# Editing an antibody against a prophage-family protein

The surface this antibody covers is mostly strands and loops, with a helix at one side, and it mixes small hydrophobic patches with arginines and acidic residues. It belongs to the target, an ATP-binding sugar transporter from pro-phage family protein of Lysobacter.

Target: MTSPFENMDDVLFETLGVVARIERDGGHTVRSLIMVRDGVERLGEFQQVIGRARHVVARNSEWVFRRGDEVTLDGRTQSVETLVRDDGLINEAILHG

Starting antibody Fv: VH: QVQLQESGAELMKPGASVKLSCKTSGYSLKHVIVEWLKQRPGHGLEWVGEILLNYGDPKYNEKFKGRATFTADTSSNMAYMQLSSLTTEDSAIYYCARIDFSFNRLMYYWGQGTSVTVSS VL: DIVMTQSPSSLSVSAGEKVTLSCKSSQSLLYGDGEYNYLAWYQQKPGQAPKLLIYGASIRGSGVPDRFTGSGSGTDFTLTISSVQAEDLAVYYCQNEDFGSQTFGAGTKLELK

Structure prediction before any mutation:
Amino acid sequence: MTSPFENMDDVLFETLGVVARIERDGGHTVRSLIMVRDGVERLGEFQQVIGRARHVVARNSEWVFRRGDEVTLDGRTQSVETLVRDDGLINEAILHG
Amino acid sequence: QVQLQESGAELMKPGASVKLSCKTSGYSLKHVIVEWLKQRPGHGLEWVGEILLNYGDPKYNEKFKGRATFTADTSSNMAYMQLSSLTTEDSAIYYCARIDFSFNRLMYYWGQGTSVTVSS
Amino acid sequence: DIVMTQSPSSLSVSAGEKVTLSCKSSQSLLYGDGEYNYLAWYQQKPGQAPKLLIYGASIRGSGVPDRFTGSGSGTDFTLTISSVQAEDLAVYYCQNEDFGSQTFGAGTKLELK
Repeated sequence: MTSPFENMDDVLFETLGVVARIERDGGHTVRSLIMVRDGVERLGEFQQVIGRARHVVARNSEWVFRRGDEVTLDGRTQSVETLVRDDGLINEAILHG
Repeated sequence: QVQLQESGAELMKPGASVKLSCKTSGYSLKHVIVEWLKQRPGHGLEWVGEILLNYGDPKYNEKFKGRATFTADTSSNMAYMQLSSLTTEDSAIYYCARIDFSFNRLMYYWGQGTSVTVSS
Repeated sequence: DIVMTQSPSSLSVSAGEKVTLSCKSSQSLLYGDGEYNYLAWYQQKPGQAPKLLIYGASIRGSGVPDRFTGSGSGTDFTLTISSVQAEDLAVYYCQNEDFGSQTFGAGTKLELK
């Protein structure tokens, strides 16, 4: 039986998600339905804004991002810099490149 | 309901090019992948490649390197495969198949196949 | 590239028997640190297009009878038909969902005695 939160996340990804190709360790490329957040503020060690980056979000049941994962969207490939949130149902990572 | 309609049978000569089409209808095409597969008698299924309809972003099986080209026209819900430099080994049934992402499920819908016959 | 190896290549059984088909991948299909195995099973009856039976190694496709069960994880996968029916005469293919490598096994042909 699926929890209400899992069902809500599925509807959200179906509505707002995009299909991306994700490659790990130079070999395996999979297709994943993810969400994209552009222009997210980057914070320095003193909580100051030092720039803006793209974030990507995936359901943990499908993919948990790791540093170095290569994400290709619209023909452009970017690498996961770090995982910035993981609540056990969804995870969010910051991209660079 | 999702349906795929493939183009009709093709009789070709060696060295020619063929362009196969696949029209898909039904749900929103935002999350759609069209895959192309080849099946010769006795050789099973062989992946030719795929294209993400929203992006027009193709990926090809290395065995078809430089000979297969995928395109898509999302305004008409069409995907195309062009295969060049045909040989008799390209005689096969070619399928298009559709993957929809829906609530964390991968669903394949298949066309009925297009027969391509290459003979001199 | 990932190689998908199916066994046996063909199998002849009586109606009502239980059959087990094997699919092995040369590398793990449990990607992304999740619980999803990128492995599907297809049934192709004579003269027809393939039909999805199982995805995610164990999840039945729409309209697939309960007698079809997928199991396994990582590199070793099994399709089980608990009581073979006459309409199950087909070739069964496993597929890894990683594009850019060998996608399908060579198939297992199921015949009824």

Structures and outcomes here are computational: a prediction, not an experiment, decides each result. Numbering is sequential along each chain. Binder residues are marked heavy or light, and the rest belong to the target.

At the start, heavy E35 and E50 form salt bridges with target R31, and heavy D57 with target R21. Heavy L52 and F101 rest against target V19, while the light chain gathers around target H28, T29 and V30.

## Heavy H31S/L52Q

Heavy H31S/L52Q is predicted to reduce affinity and is dropped. Heavy H31, in CDR-H1, hydrogen-bonds to the target E14 backbone and touches L33, while heavy L52, in CDR-H2, covers target V19. The candidate cannot be placed reliably, so its contacts are unknown. Lost packing is a plausible cause, but neither edit can be blamed alone.

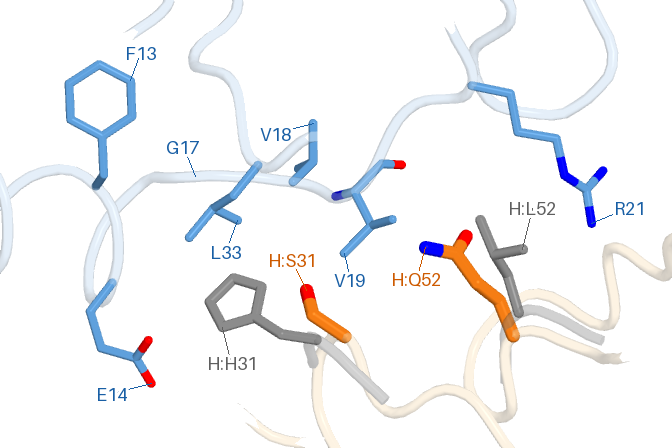
Heavy H31S/L52Q laid onto the earlier pose near target E14, V19 and L33, with old side chains gray, new ones orange and target residues blue. The close-ups each come from a single predicted structure, whose polar contacts are dashed; only those that persist from model to model count as bonds in the text.

## Light G34P

With light G34P, engagement with the target will likely be greatly enhanced, and the edit is carried forward. This CDR-L1 glycine has no stable contact, whereas proline rests on target S61. Nearby, light Y31 trades a hydrogen bond to target H28 for one to the R24 backbone and gains packing against G27. The light S28 backbone bonds to target H28, although light D33 loses its salt bridge to target R66. Proline restricts the backbone and may hold the loop in a better-fitting shape.

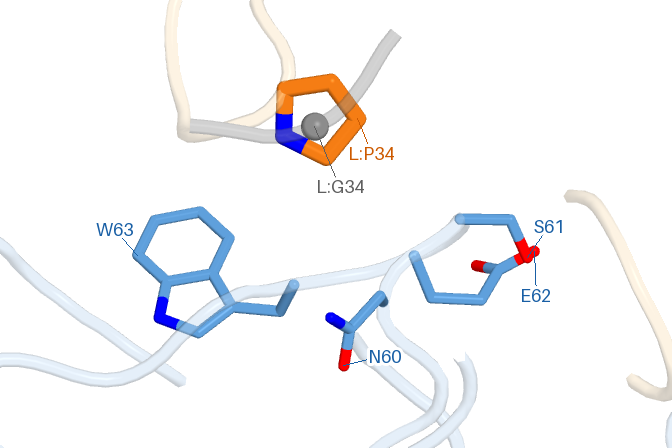
Light G34P beside target S61, E62 and W63.

## Light Y31S

Light Y31S yields a binder expected to grip less firmly than the best design so far, so tyrosine stays. It lies against target G27, H28, V30 and W63 and bonds to the R24 and H28 backbones. Serine offers only a hydrogen bond to H28, suggesting that a hydroxyl cannot replace the ring's reach and broad surface.

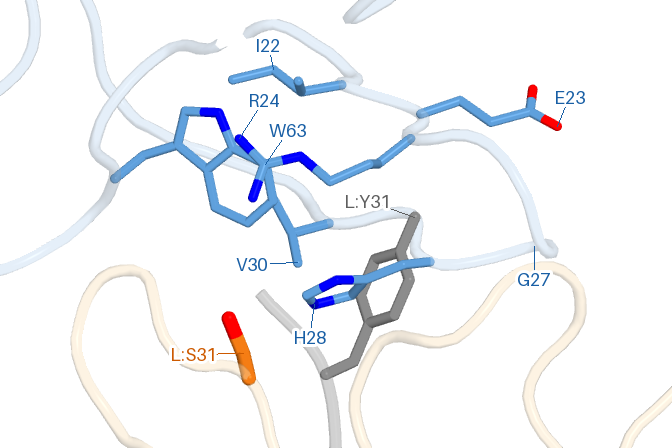
Light Y31S among target R24, G27, H28, V30 and W63.

## Heavy K30R

For heavy K30R, predicted affinity is similar, and the edit is not kept. The CDR-H1 lysine hydrogen-bonds to the target T15 backbone, while arginine keeps the charge but only grazes E14, T15 and G17. That bond appears dispensable.

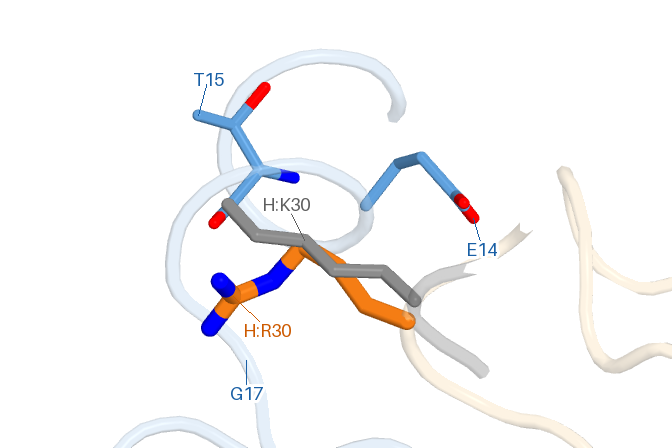
Heavy K30R near target E14, T15 and G17.

## Heavy S102T / light F99L

With heavy S102T / light F99L, the modelled association improves, and both edits are carried forward. Heavy position 102, in CDR-H3, skims target E14 before and after. In CDR-L3, light L99 keeps the backbone hydrogen bond with target T29 and extends the packing from T29 to R21, V30 and R31. Leucine may fit this strand better, but phenylalanine reaches those residues in the starting design, and neither edit is tested alone.

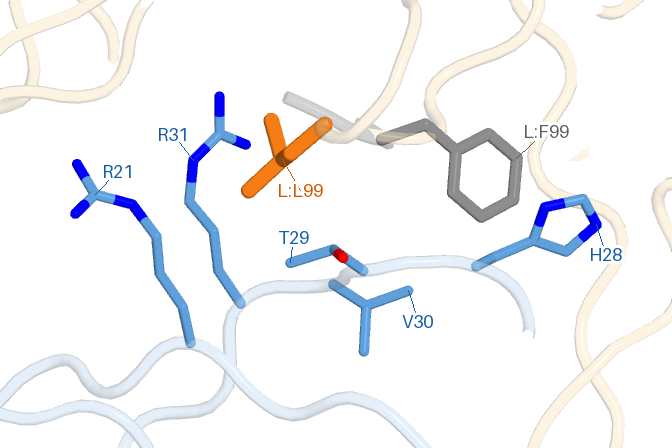
Light F99L beside target R21, T29, V30 and R31.

## Heavy Y55K

Heavy Y55K weakens predicted binding and is dropped. The CDR-H2 tyrosine covers target V18 and V19 and bonds to the V19 backbone. Lysine instead forms a salt bridge with D74, while heavy H31, heavy L52 and light Y31 lose contacts. The new charge pair apparently does not repay those losses.

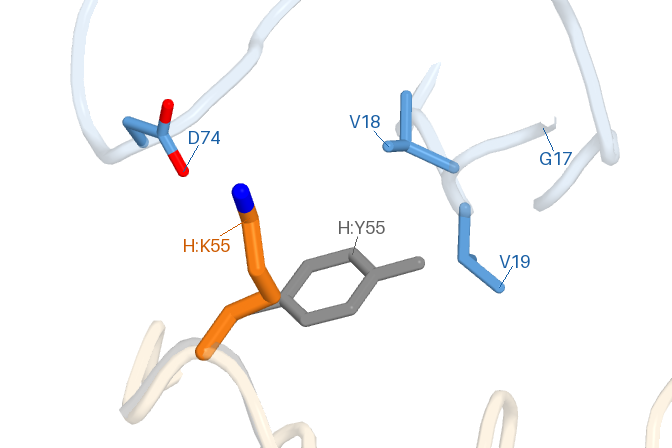
Heavy Y55K near target V18, V19 and D74.

## Heavy I33V / light L99G

Heavy I33V / light L99G is predicted to be affinity-neutral and is not kept. The shorter valine in CDR-H1 loosens contact with target R31. Glycine gives up leucine's packing but retains the backbone bond with T29, which needs no side chain. Heavy H31 and light Y31 also lose contacts, perhaps offset by a salt bridge gained between light D33 and target R24.

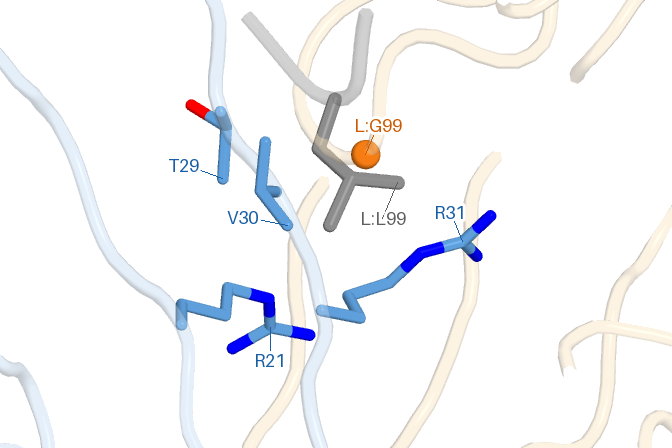
Light L99G beside target R21, T29, V30 and R31.

## Light D33N

If the binder takes on light D33N, engagement will likely be preserved, and aspartate stays. Both residues lie against target V64 and pair with it backbone to backbone, so the negative charge seems unnecessary here.

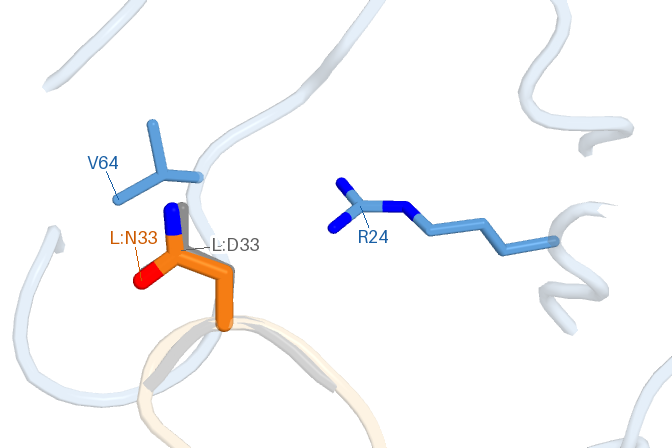
Light D33N near target R24 and V64.

## Heavy F103T

Heavy F103T gives a binder expected to grip about as firmly, and it is not adopted. The CDR-H3 phenylalanine leans on target E14 in the helix, whereas threonine hydrogen-bonds to it. The polar contact may roughly replace the packing.

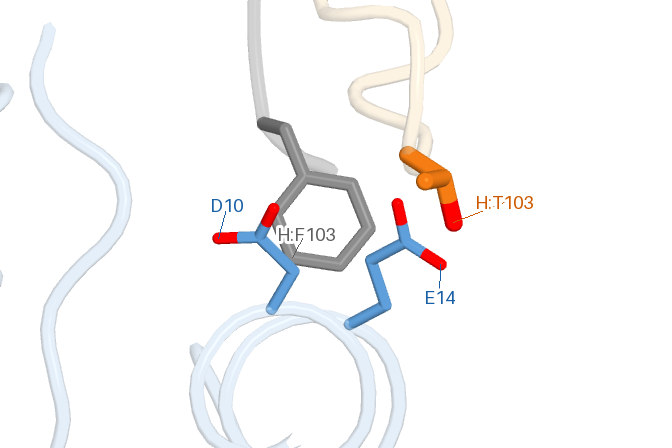
Heavy F103T near target D10 and E14, with the old binder laid onto the new pose.

## Light G32V/D98H

For light G32V/D98H, computed affinity is far lower, and both edits are dropped. Light D98, in CDR-L3, nestles against target H28 and hydrogen-bonds to it and to the T29 backbone. Histidine only brushes H28. Light V32 loses glycine's faint contacts with target R24 and W63, and light S28 and Y31 lose hydrogen bonds. The cause could be the missing carboxylate, a loop strained by valine, or both.

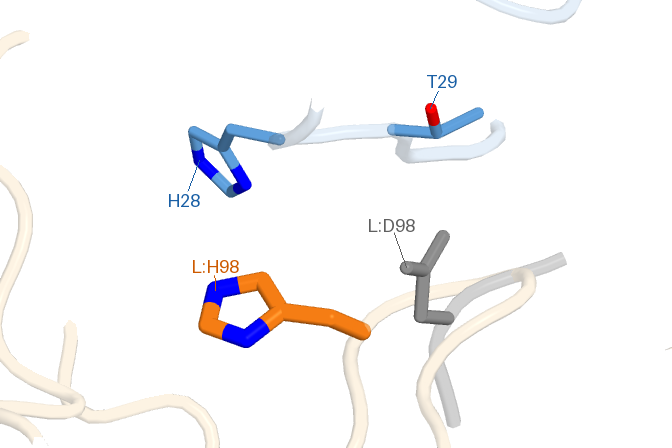
Light D98H beside target H28 and T29.

## Heavy I33V/Y55W / light L29Q

With heavy I33V/Y55W / light L29Q, the modelled association holds, and none is kept. Heavy position 33 shifts its packing from target R31 to V19. Tryptophan keeps V18 and exchanges V19 for L73 and D74, so another aromatic seems acceptable. Light position 29 stays marginal to target H28.

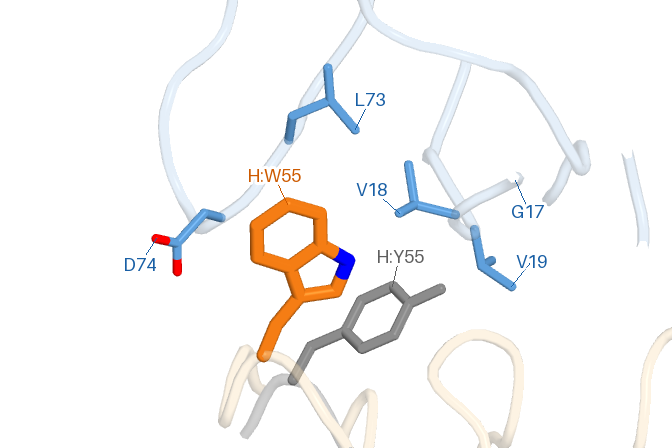
Heavy Y55W among target V18, V19, L73 and D74.

## Heavy R105Y

Heavy R105Y leaves predicted binding about as it is and is not kept. Neither side chain at this CDR-H3 position makes lasting contact with the target, which probably explains the tolerance.

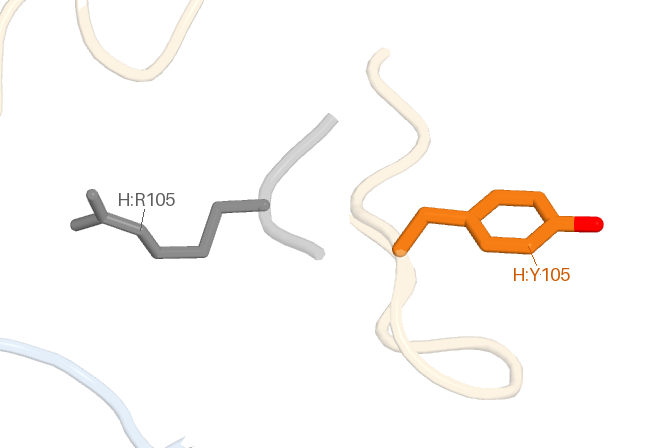
Heavy R105Y, with the old binder laid onto the new pose and no target residue close enough to draw.

## Heavy H31L/Y55V/F101L

Heavy H31L/Y55V/F101L is computed to be affinity-neutral and is not adopted. Heavy L31 touches target E14 and L33 but lacks histidine's hydrogen bonds. Heavy V55 gives up target V18 and V19 and scarcely reaches D74, while heavy L101 keeps target V19 but loses R31. The contacts do not explain why these losses cost so little. They do caution against blaming the earlier heavy Y55K result on the missing ring alone.

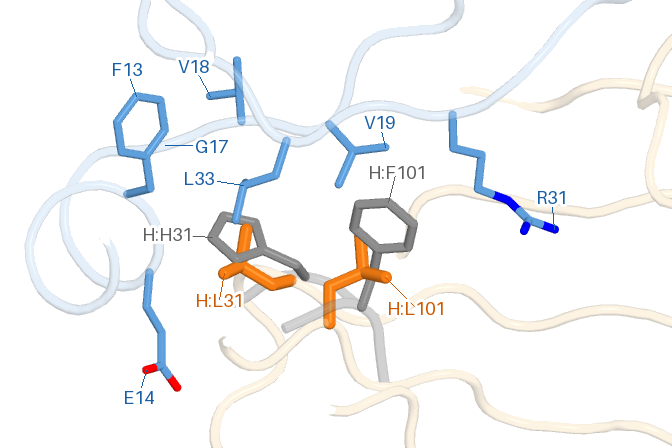
Heavy H31L/F101L near target E14, V19, R31 and L33.

## Heavy N104Q / light Y55P/L99R

With heavy N104Q / light Y55P/L99R, engagement will likely be impaired, and the edits are dropped. Heavy position 104 and light framework position 55 have no stable target contact before or after. Light R99 keeps the backbone bond with target T29 but brings a positive charge against R31. Repulsion would fit the tolerance of glycine here, although proline could also disturb the framework.

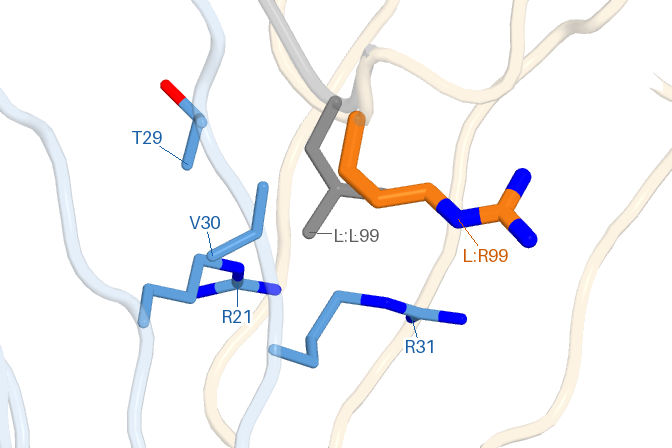
Light L99R beside target R21, T29 and R31.

## Heavy K30R / light G32Q/D33S

Heavy K30R / light G32Q/D33S yields a predicted grip about as firm as that of the best design so far, and is not kept. Arginine now bonds to the backbone of target T15, L16 and G17. Light Q32 grazes target R24, and light S33 retains the backbone bond with target V64. Losses elsewhere, including the salt bridge from heavy D57 to target R21, may cancel the gains.

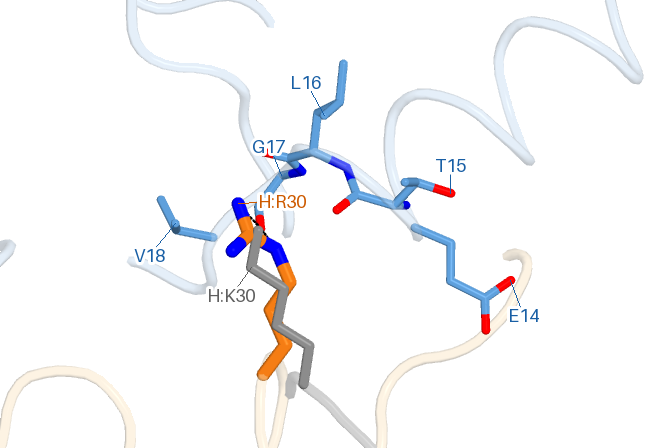
Heavy K30R near target T15, L16 and G17.

## Heavy Y55F/D57E/F101W

For heavy Y55F/D57E/F101W, predicted affinity is higher, and all three are kept. Heavy F55, lacking the hydroxyl, leaves target V18 and V19 for D74. Heavy E57 gives up target R21 and bonds to the backbone of G75 as well as D74, despite the latter's negative charge. Heavy W101 keeps target V19 and exchanges R31 for L33, while heavy I33 also settles on target V19. Better hydrophobic coverage may outweigh lost hydrogen bonds and the approach of heavy K59 to target R21, but no edit is isolated.

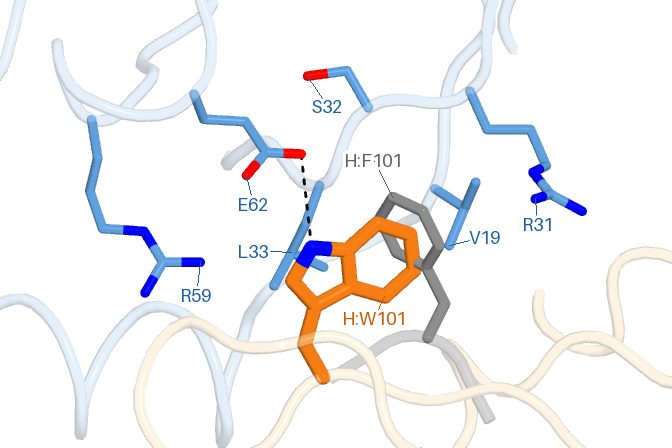
Heavy F101W among target V19, R31, L33 and R59.

## The resulting design

This last candidate is the best overall, with a confidently modelled interface and far better predicted binding than the start. It carries heavy Y55F/D57E/F101W/S102T and light G34P/F99L.

Final design: VH: QVQLQESGAELMKPGASVKLSCKTSGYSLKHVIVEWLKQRPGHGLEWVGEILLNFGEPKYNEKFKGRATFTADTSSNMAYMQLSSLTTEDSAIYYCARIDWTFNRLMYYWGQGTSVTVSS VL: DIVMTQSPSSLSVSAGEKVTLSCKSSQSLLYGDPEYNYLAWYQQKPGQAPKLLIYGASIRGSGVPDRFTGSGSGTDFTLTISSVQAEDLAVYYCQNEDLGSQTFGAGTKLELK

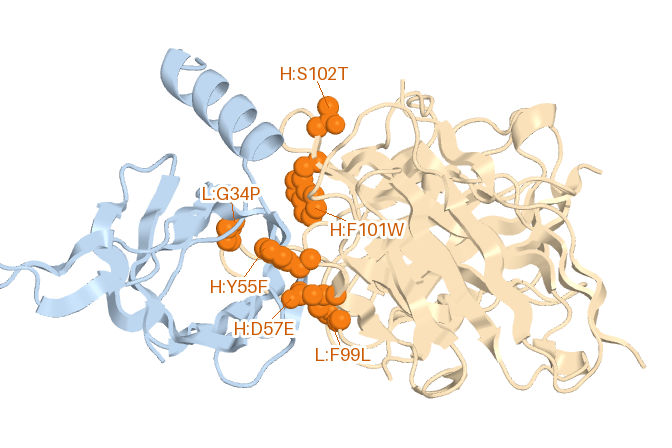
The final complex, with the target pale blue, the binder pale orange and side chains that differ from the start as orange spheres.

## What this target wants

The predictions favor hydrophobic side chains over target V19 and L33, supplied by heavy I33, L52 and W101, with heavy H31 alongside. They favor acids facing target R21 and R31, supplied in the final model by heavy E35, heavy E50 and light D98, though none of these is tested alone.

The clearest evidence is in CDR-L1, where single edits support proline at light 34 and tyrosine at light 31. Light 33 and 99 tolerate some variety, perhaps because they often bond through the backbone, and heavy 30, 103 and 105 accept the replacements tried.

The predictions disfavor serine at light 31 and lysine at heavy 55. With less certainty about the individual edits, they also warn against making heavy 31 small and heavy 52 polar together, placing a positive charge at light 99, and especially replacing both the glycine at light 32 and the acid at light 98.